# Mutating a Minibinder Against a Stress-Response A/B Barrel Protein

The target is a stress-response A/B barrel domain-containing protein from Hyphomicrobiales.

Target sequence: MIQHCVFLRFKAAVQEAEKQAIYAAIADLKDVVPGMLEVKAGANVSPEGLASGYNDGFIVTFEDEMVRDYYLKHPKHVEVGERIVGATDGGLAGILVFDLAH

Starting binder sequence: QERFTEEEIEEILEQLRKAGYSPEELEYVRELARKLSVREAFREVYKRNPDLGLLMMFIYIAIQSGVPPEQIAEYVKYFQ

Computed backbone of the complex, before any changes:
């Protein structure tokens, strides 16, 4: 099982409605990616002051690494990925990805 | 559906041929698709050649969705 964790530094001008539209577009991929199990998304609620500006994000649960790789290559994911890069502070620099296998 | 039909195997192989995979790779896919379940075949092909396994899976899902062959070939361009 793979937990694909994506932590985001959105540009200051990005509205909550755009964040939610991005998360909905990610969740819609469940309809076309067999073995994509769950999407959890929201704000970083940690009180420790250790977020380093990554104040929002989402976690996708995949059955295995093959399903995760299929998701990454899917044209609809590529489209959402471009939308995310356009919304983050510094583009790719505003995206932190952590994949946990368990 | 637990197993590929022969029709599905031939369509998958034709799409992979159009995408530029070698005769050797096509015969490998044919052998596993006849021998294994759908899920096992994707995983075994993926282990040896991830791009091939993922494209095989994409083509199969398009076939199951009723996408005509010429439209599948168009979609494959965007999966690579």
């Amino acid at each position: 099982m793979i937990q694909h964790c994506v932590f985001l530094r959105f540009k200051a001008a990005v509205q909550e409605a755009e964040k939610q539209a991005i998360y909905a577009a990610i969740a819609d991929l469940k309809d076309v990616v067999p073995g994509m199990l769950e999407v959890k998304a929201g704000a970083n609620v940690s009180p420790e002051g250790l977020a380093s500006g990554y104040n929002d994000g989402f976690i996708v649960t995949f059955e295995d690494e093959m399903v995760r790789d299929y998701y990454l290559k899917h044209p609809k994911h590529v489209e959402v990925g471009e939308r995310i890069v356009g919304a983050t502070d510094g583009g790719l620099a505003g995206i932190l990805v952590f994949d946990l296998a368990h | 559906q637990e197993r590929f039909t022969e029709e599905e195997i031939e369509e998958i192989l034709e799409q992979l041929r159009k995408a530029g995979y070698s005769p050797e790779e096509l015969e490998y896919v044919r052998e596993l698709a006849r021998k294994l379940s759908v899920r096992e075949a994707f995983r075994e092909v993926y282990k040896r050649n991830p791009d091939l396994g993922l494209l095989m899976m994409f083509i199969y899902i398009a076939i199951q969705s009723g996408v005509p062959p010429e439209q599948i070939a168009e979609y494959v361009k965007y999966f690579q």

All structures and binding effects described here are computed rather than measured, and may be mistaken.

## The surface from target M66 to K73

The first mutant combines D51G, L54A and F79L. In the starting binder, our initial reference, D51 forms a salt bridge with target K73, L54 rests against target M66, D69, Y70 and K73, and F79 meets target Y70, K73 and H74. Once these mutations are made, the binder is predicted to grip the target far more loosely. No reliable bound structure emerges. Removing a charge pair while shrinking two hydrophobic side chains probably leaves too little to hold this surface.

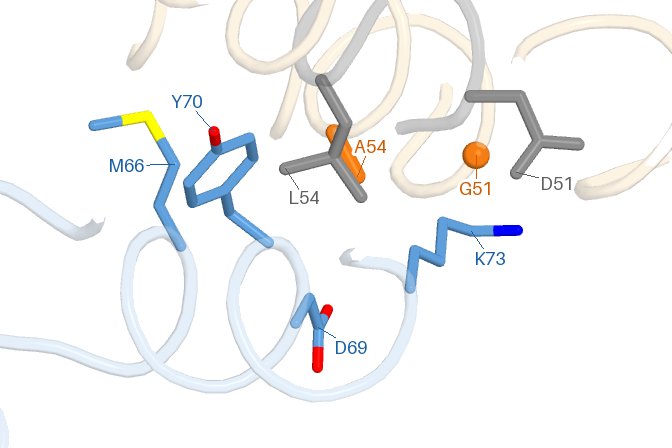
Binder mutations L54A and D51G beside target M66, D69, Y70 and K73, with old side chains gray, new ones orange and target residues blue. Each close-up shows one of several predicted models, with close polar atoms joined by dashes; the text goes by what most predictions agree on, which may be fewer bonds.

Next come Y46E and Y78M. Binder Y46 lies across target E65, M66 and D69 and hydrogen-bonds to that aspartate, while binder Y78 touches target P75. Put simply, the pair makes the modelled binder stick far less tightly. It sits differently, with E46 forming a salt bridge to target K73 and M78 finding no stable partner. A carboxylate plausibly suits the tyrosine's acidic surroundings poorly.

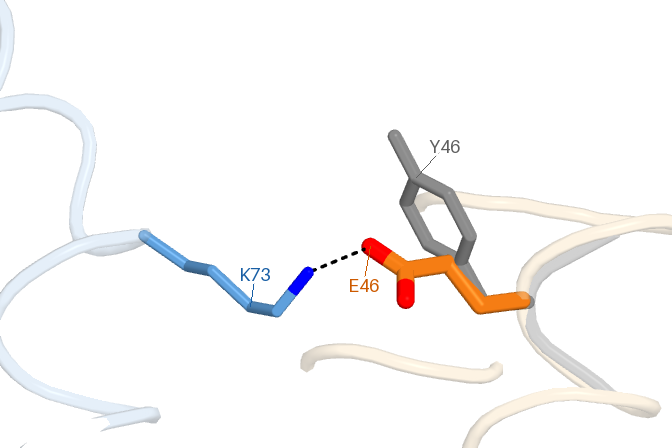
Binder Y46E with target K73, the old binder superimposed on the new pose.

Y46Q, M57F and F58N replace the same tyrosine and two binder residues that lean on target Y70. After these mutations, the predicted affinity is far lower. The binder cannot be placed with certainty, but exchanging two aromatic rings for small amides may remove more packing surface than F57 supplies.

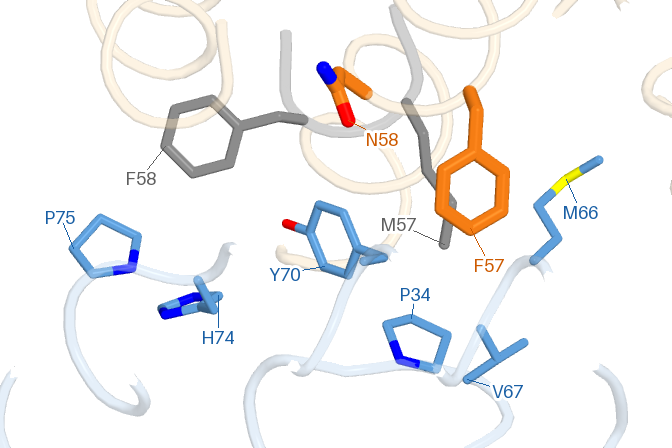
Binder M57F and F58N among target P34, M66, V67, Y70, H74 and P75.

## Around target Y70, P34 and P75

I61Y and F79M alter binder I61, which touches target P34 and Y70, and binder F79, which touches target Y70, K73 and H74. Set against the reference, this mutant shows superior predicted binding and becomes the new reference. Y61 keeps the contact with target P34, and M79 lies against target K73 and P75. Elsewhere, binder M57 reaches target M66, and binder F58 reaches target H74 and P75. A flexible methionine may let its neighbors settle closer, although neither mutation can be credited alone.

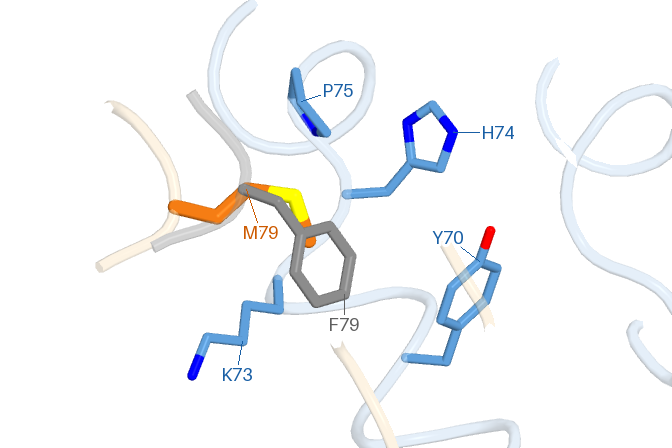
Binder F79M beside target Y70, K73, H74 and P75.

L54W, F58I and Y61I all fall on binder helix 4. Here L54 contacts target D69, Y70 and K73, F58 contacts target Y70, H74 and P75, and Y61 contacts target P34. Per the model, the combination probably lowers affinity sharply. No dependable complex is obtained. Since isoleucine at 61 allows docking in the starting binder, suspicion falls more on tryptophan's bulk at 54 or the missing ring at 58.

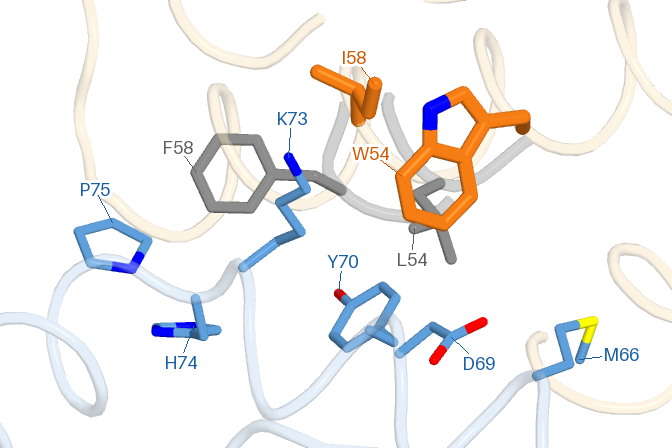
Binder L54W and F58I with target M66, D69, Y70, K73, H74 and P75.

The next mutant carries F42M, M57Q and Y78F. In the reference, F42 touches target M66, M57 spans target M66 and Y70, and Y78 covers target P75 and V78. With these changes made, the binder is expected to hold the target much more loosely. M42 and Q57 keep their packing partners, and Q57 adds a hydrogen bond to the backbone of target M66. Binder F58 and Y61 also gain contacts. However, F78 disengages, binder R43 leaves target M66, and binder D51 and L54 both lose target K73. The gains apparently cannot repay these losses.

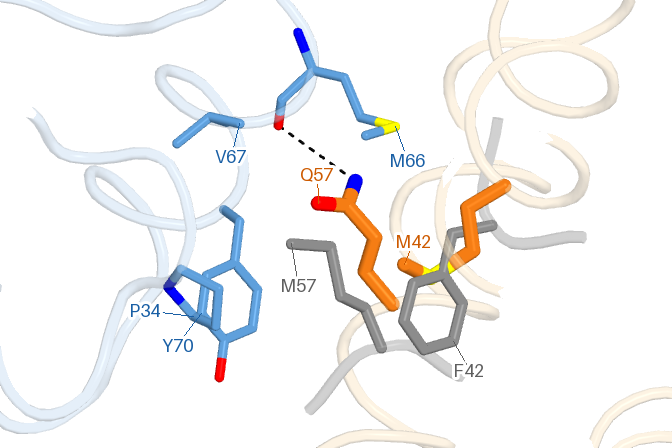
Binder M57Q and F42M near target P34, M66, V67 and Y70.

M57W, F58W and Y78N change the binder's two adjacent contacts with target Y70 and its contact with target P75 and V78. In short, the binder is predicted to stick far less tightly. Its position on the target is unresolved; two neighboring tryptophans may be too large to fit around target Y70.

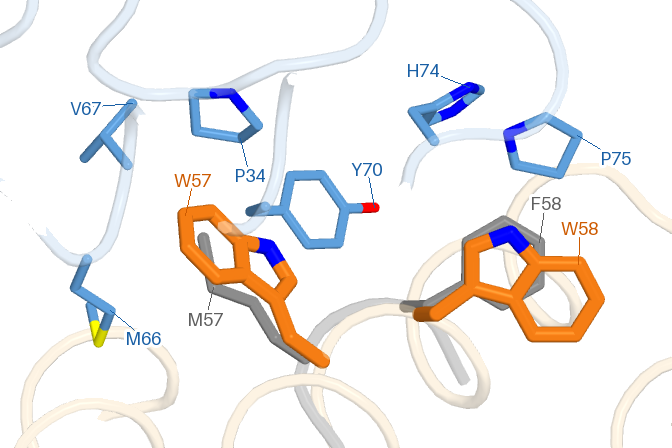
Binder M57W and F58W with target P34, M66, V67, Y70, H74 and P75.

Now consider E25D, F58Y and M79V. Binder E25 has no lasting target contact, F58 meets target Y70, H74 and P75, and M79 meets target K73 and P75. After the substitutions, the computed affinity is lower. Y58 retains only target P75, V79 loses its hold, and binder Y78 leaves target P75, although binder Y61 gains target Y70. Valine may lack methionine's reach, and the added hydroxyl may displace the ring at 58.

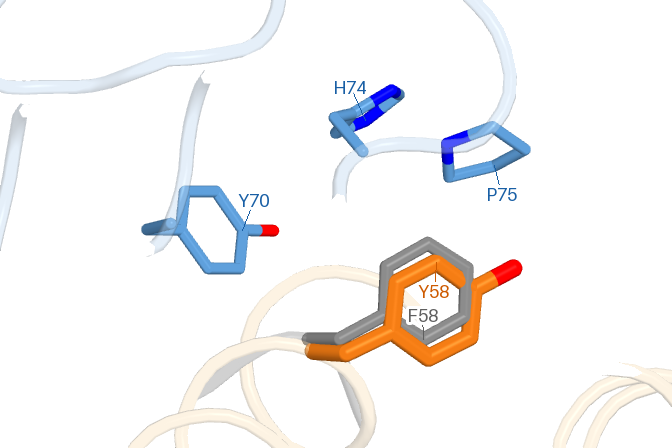
Binder F58Y beside target Y70, H74 and P75.

Y46E, Y61D and Y78R put charges in place of three binder tyrosines, which respectively touch target E65, M66 and D69, target P34, and target P75 and V78. Compared with the reference, predicted binding is far inferior. No trustworthy binding arrangement appears. Likely costs include an acid facing target D69 and another facing the nonpolar ring of target P34.

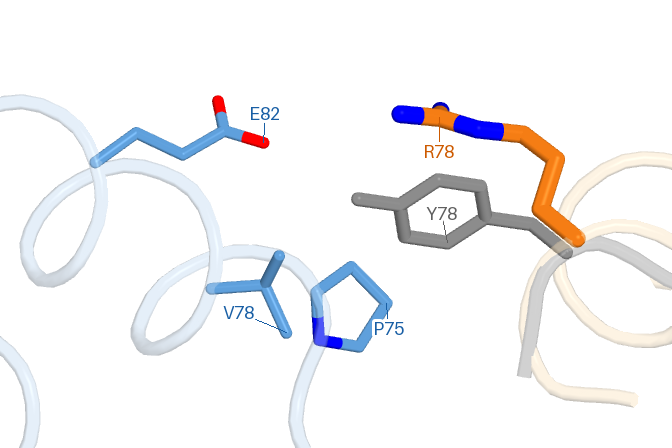
Binder Y78R with target P75, V78 and E82, the mutant superimposed on the earlier design's pose.

Q1S, P50K and F58H change two binder residues without persistent target contacts, along with the ring lying against target Y70, H74 and P75. According to the model, they probably boost affinity, and all three are carried forward. H58 both rests against target Y70 and hydrogen-bonds to it, K50 grazes target D69, and S1 stays free. Binder Y61 and M79 gain target Y70, while binder Y75 and M79 release target P75. Histidine plausibly suits a tyrosine partner by offering a flat ring and a polar nitrogen, though its contribution is not isolated.

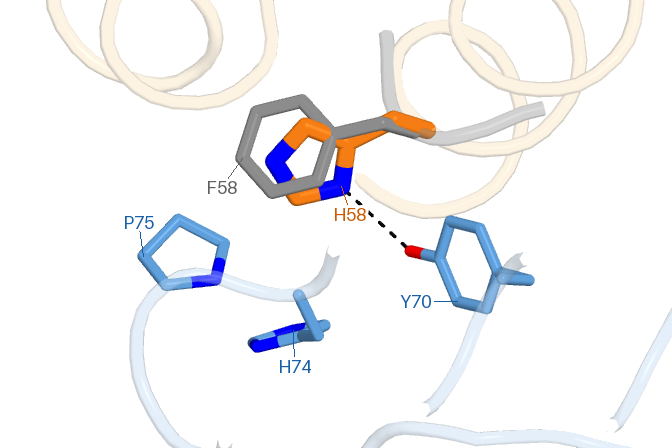
Binder F58H beside target Y70, H74 and P75.

## Outlying helices and the contacts with target D69 and K73

E10Q, E25D and Y28F lie on binder helices 1 and 2, and none of the original residues steadily touches the target. Once they are made, the binder is predicted to grip about as tightly as the reference, which is retained. The replacements also stay out of the interface, which probably explains why these conservative changes matter little.

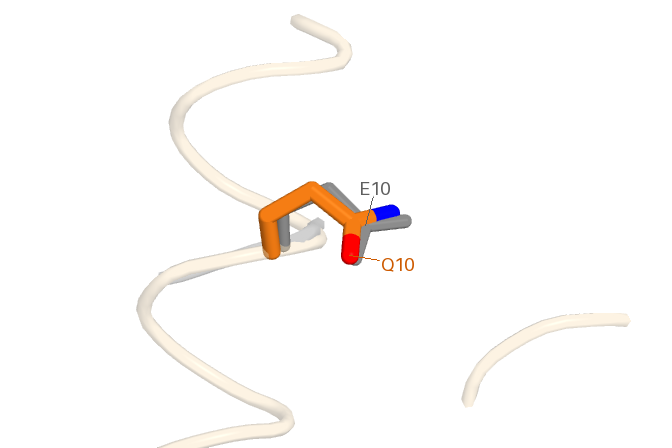
Binder E10Q, with no target residue near enough to draw.

Y46F, D51N and H58Y alter three of the binder's polar interactions: the hydrogen bond to target D69, the salt bridge to target K73 and the hydrogen bond to target Y70. Put plainly, the modelled binder sticks much less tightly. F46 and Y58 still lie against the target but lack those hydrogen bonds, and N51 holds target K73 through a hydrogen bond alone. Binder Y61 and M79 also lose target Y70. New salt bridges from binder R43 and K50 to target E63 and E65 do not compensate, suggesting that similar shapes are insufficient when particular polar groups are lost.

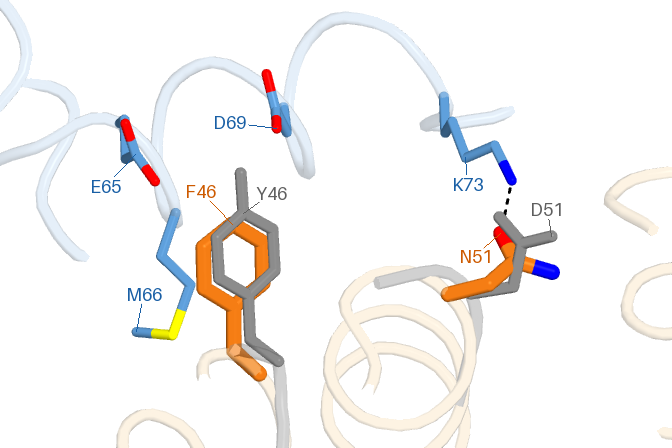
Binder Y46F and D51N with target E65, M66, D69 and K73.

D51E, H58K and M79A revisit the binder's salt bridge to target K73, its hydrogen bond to target Y70, and the methionine touching both partners. After these changes, the expected affinity is much lower. E51 has no stable contact, K58 touches target Y70 without a hydrogen bond, and A79 meets only target P75. Although binder R43 gains a bridge to target E63, all three mutated positions give up an interaction. Glutamate preserves the charge at 51, so side-chain length may matter too.

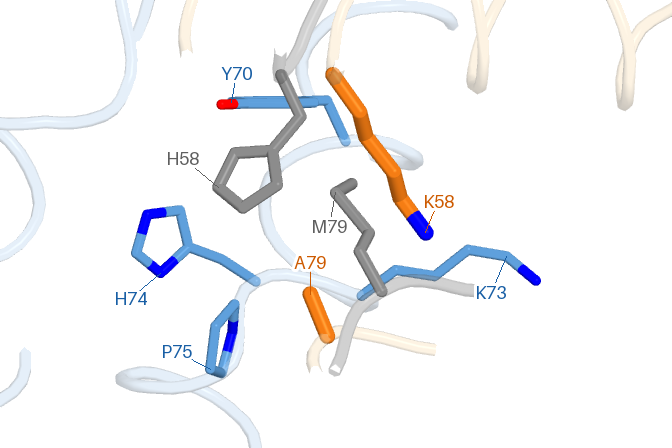
Binder M79A and H58K near target Y70, K73, H74 and P75.

## The edge at target P75 and V78

L32K, N49D and Y75E introduce charges on binder helix 2, a loop and helix 5, at positions lacking steady target contacts. Weighed against the reference, this mutant's computed binding is superior, and it takes over as the reference. K32 and D49 remain unengaged, and E75 only brushes target P75. Binder H58 gains target H74, binder Y78 gains target V78, and binder M79 trades target Y70 for a backbone hydrogen bond with target K73. The mutated residues' own contacts do not explain the improvement, which may be indirect.

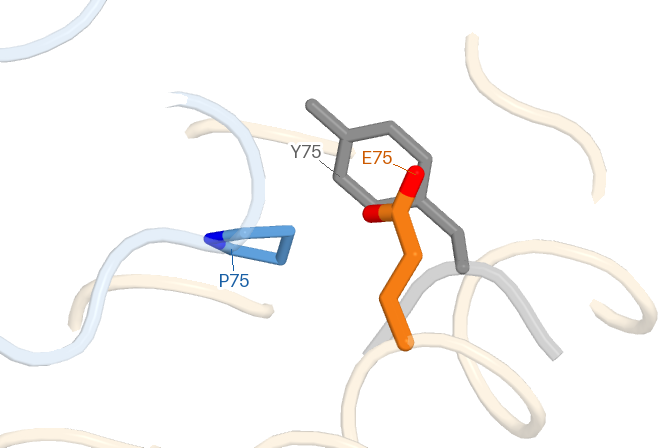
Binder Y75E with target P75, the old binder superimposed on the new pose.

F42W, E75D and Y78R follow. Binder F42 touches target M66, E75 skims target P75, and Y78 covers target P75 and V78. Per the model, these mutations probably lower affinity. W42 still meets target M66, D75 and R78 both touch target P75, and binder M79 regains target Y70, but R78 misses target V78. The contacts give no clear cause; extra bulk at 42 is one possibility.

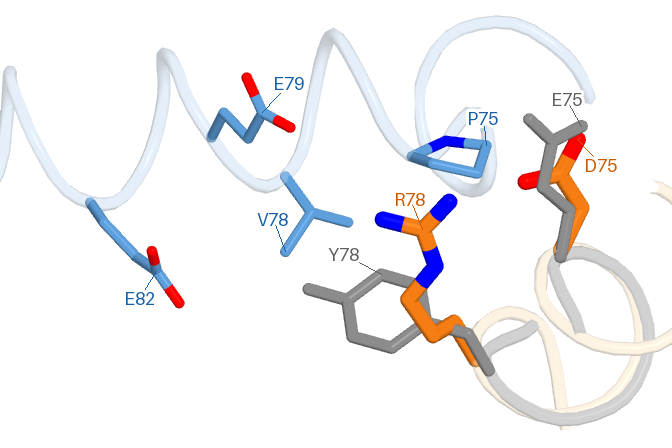
Binder Y78R and E75D beside target P75, V78, E79 and E82.

P23E and Y78K change a binder proline outside the interface and that same tyrosine over target P75 and V78. With both in place, the binder is expected to grip about as tightly as before, and the reference stands. Neither new residue holds the target steadily, and binder L54 loses target K73. The ring at 78 therefore seems dispensable here, unless P23E offsets its loss.

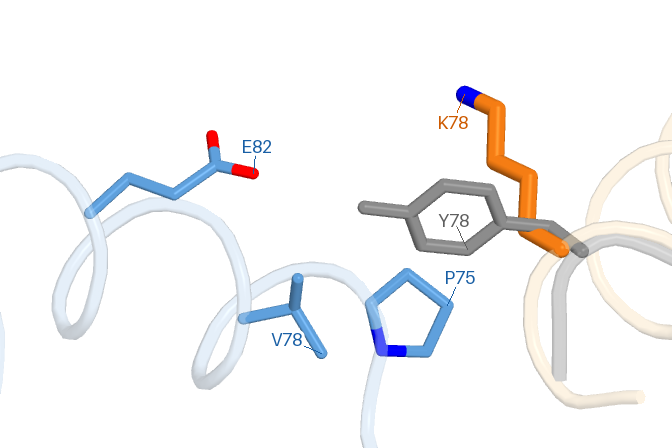
Binder Y78K beside target P75, V78 and E82.

## The acidic rim around target M66

R39Y, L54Y and H58I replace the binder's salt bridge to target E63, its leucine against target D69, Y70 and K73, and its histidine against target Y70 and H74. Simply stated, the binder is predicted to stick far less tightly. With no well-defined complex to inspect, the likely explanation is the loss of two polar interactions together with crowding at 54.

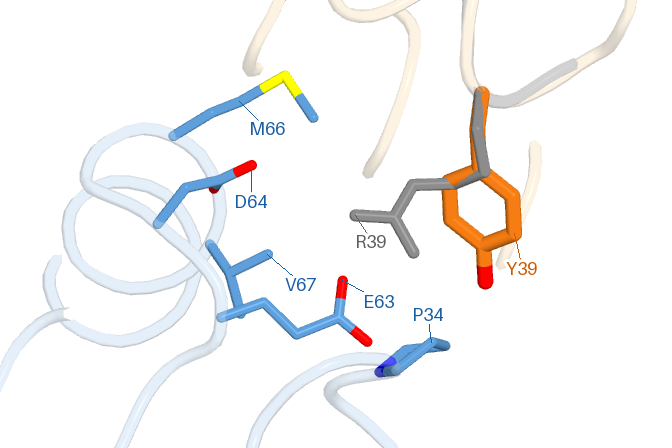
Binder R39Y with target P34, E63, D64, M66 and V67, the mutant superimposed on the earlier design's pose.

R43K, Y46R and M57R alter three binder residues surrounding target M66. R43 also pairs with target D64, Y46 hydrogen-bonds to target D69, and M57 touches target Y70. After these mutations, the modelled affinity is far lower, and no convincing bound position is found. Although the rim is acidic, charged side chains are probably poor substitutes for the ring and thioether covering its hydrophobic center.

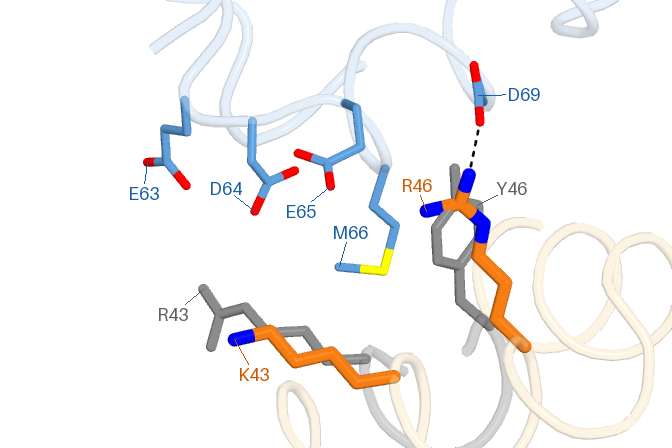
Binder Y46R and R43K with target E63, D64, E65, M66 and D69.

## The whole interface

The best design overall is the reference established by L32K, N49D and Y75E, which also inherits I61Y, F79M, Q1S, P50K and F58H. It is predicted to bind far better than the starting binder, and its interface is modelled with confidence.

Final binder sequence: SERFTEEEIEEILEQLRKAGYSPEELEYVREKARKLSVREAFREVYKRDKDLGLLMMHIYYAIQSGVPPEQIAEEVKYMQ

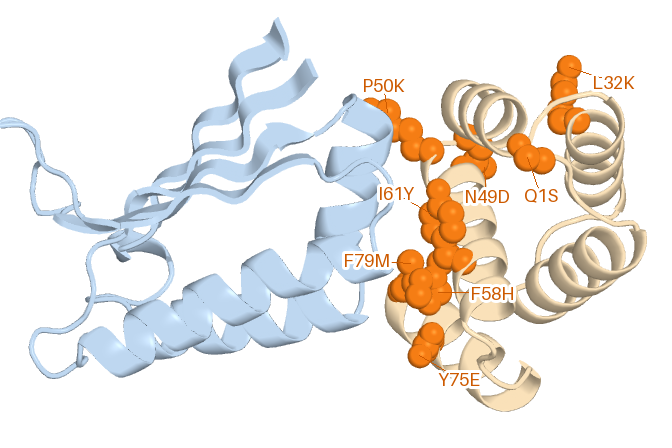
The final complex, with the target pale blue, the binder pale orange and side chains that differ from the start shown as orange spheres.

The predictions favor a binder that covers target M66 and Y70 with closely fitting, largely nonpolar side chains: phenylalanine at 42, leucine at 54 and methionine at 57. Beside these, they favor rings that also form hydrogen bonds, with binder Y46 facing target D69 and binder H58 facing target Y70. Complementary charges border the patch, as binder R39, R43 and D51 pair with target E63, D64 and K73, respectively. At the edges, the favored combination is binder Y61 against target P34 and Y70, and a long, flexible M79 against target K73 and P75. Binder position 78 appears more tolerant, and the charges at 32, 49 and 75 are favored as a group.

The predictions disfavor mutants with large aromatics at binder position 54 or 57, a charge at 46, a short side chain at 79, or a replacement for D51. At 58, only phenylalanine and histidine appear in favored designs. Because every mutant carries several mutations, these preferences are inferences. Together they suggest preserving both the size of the central side chains and the placement of the polar groups around them.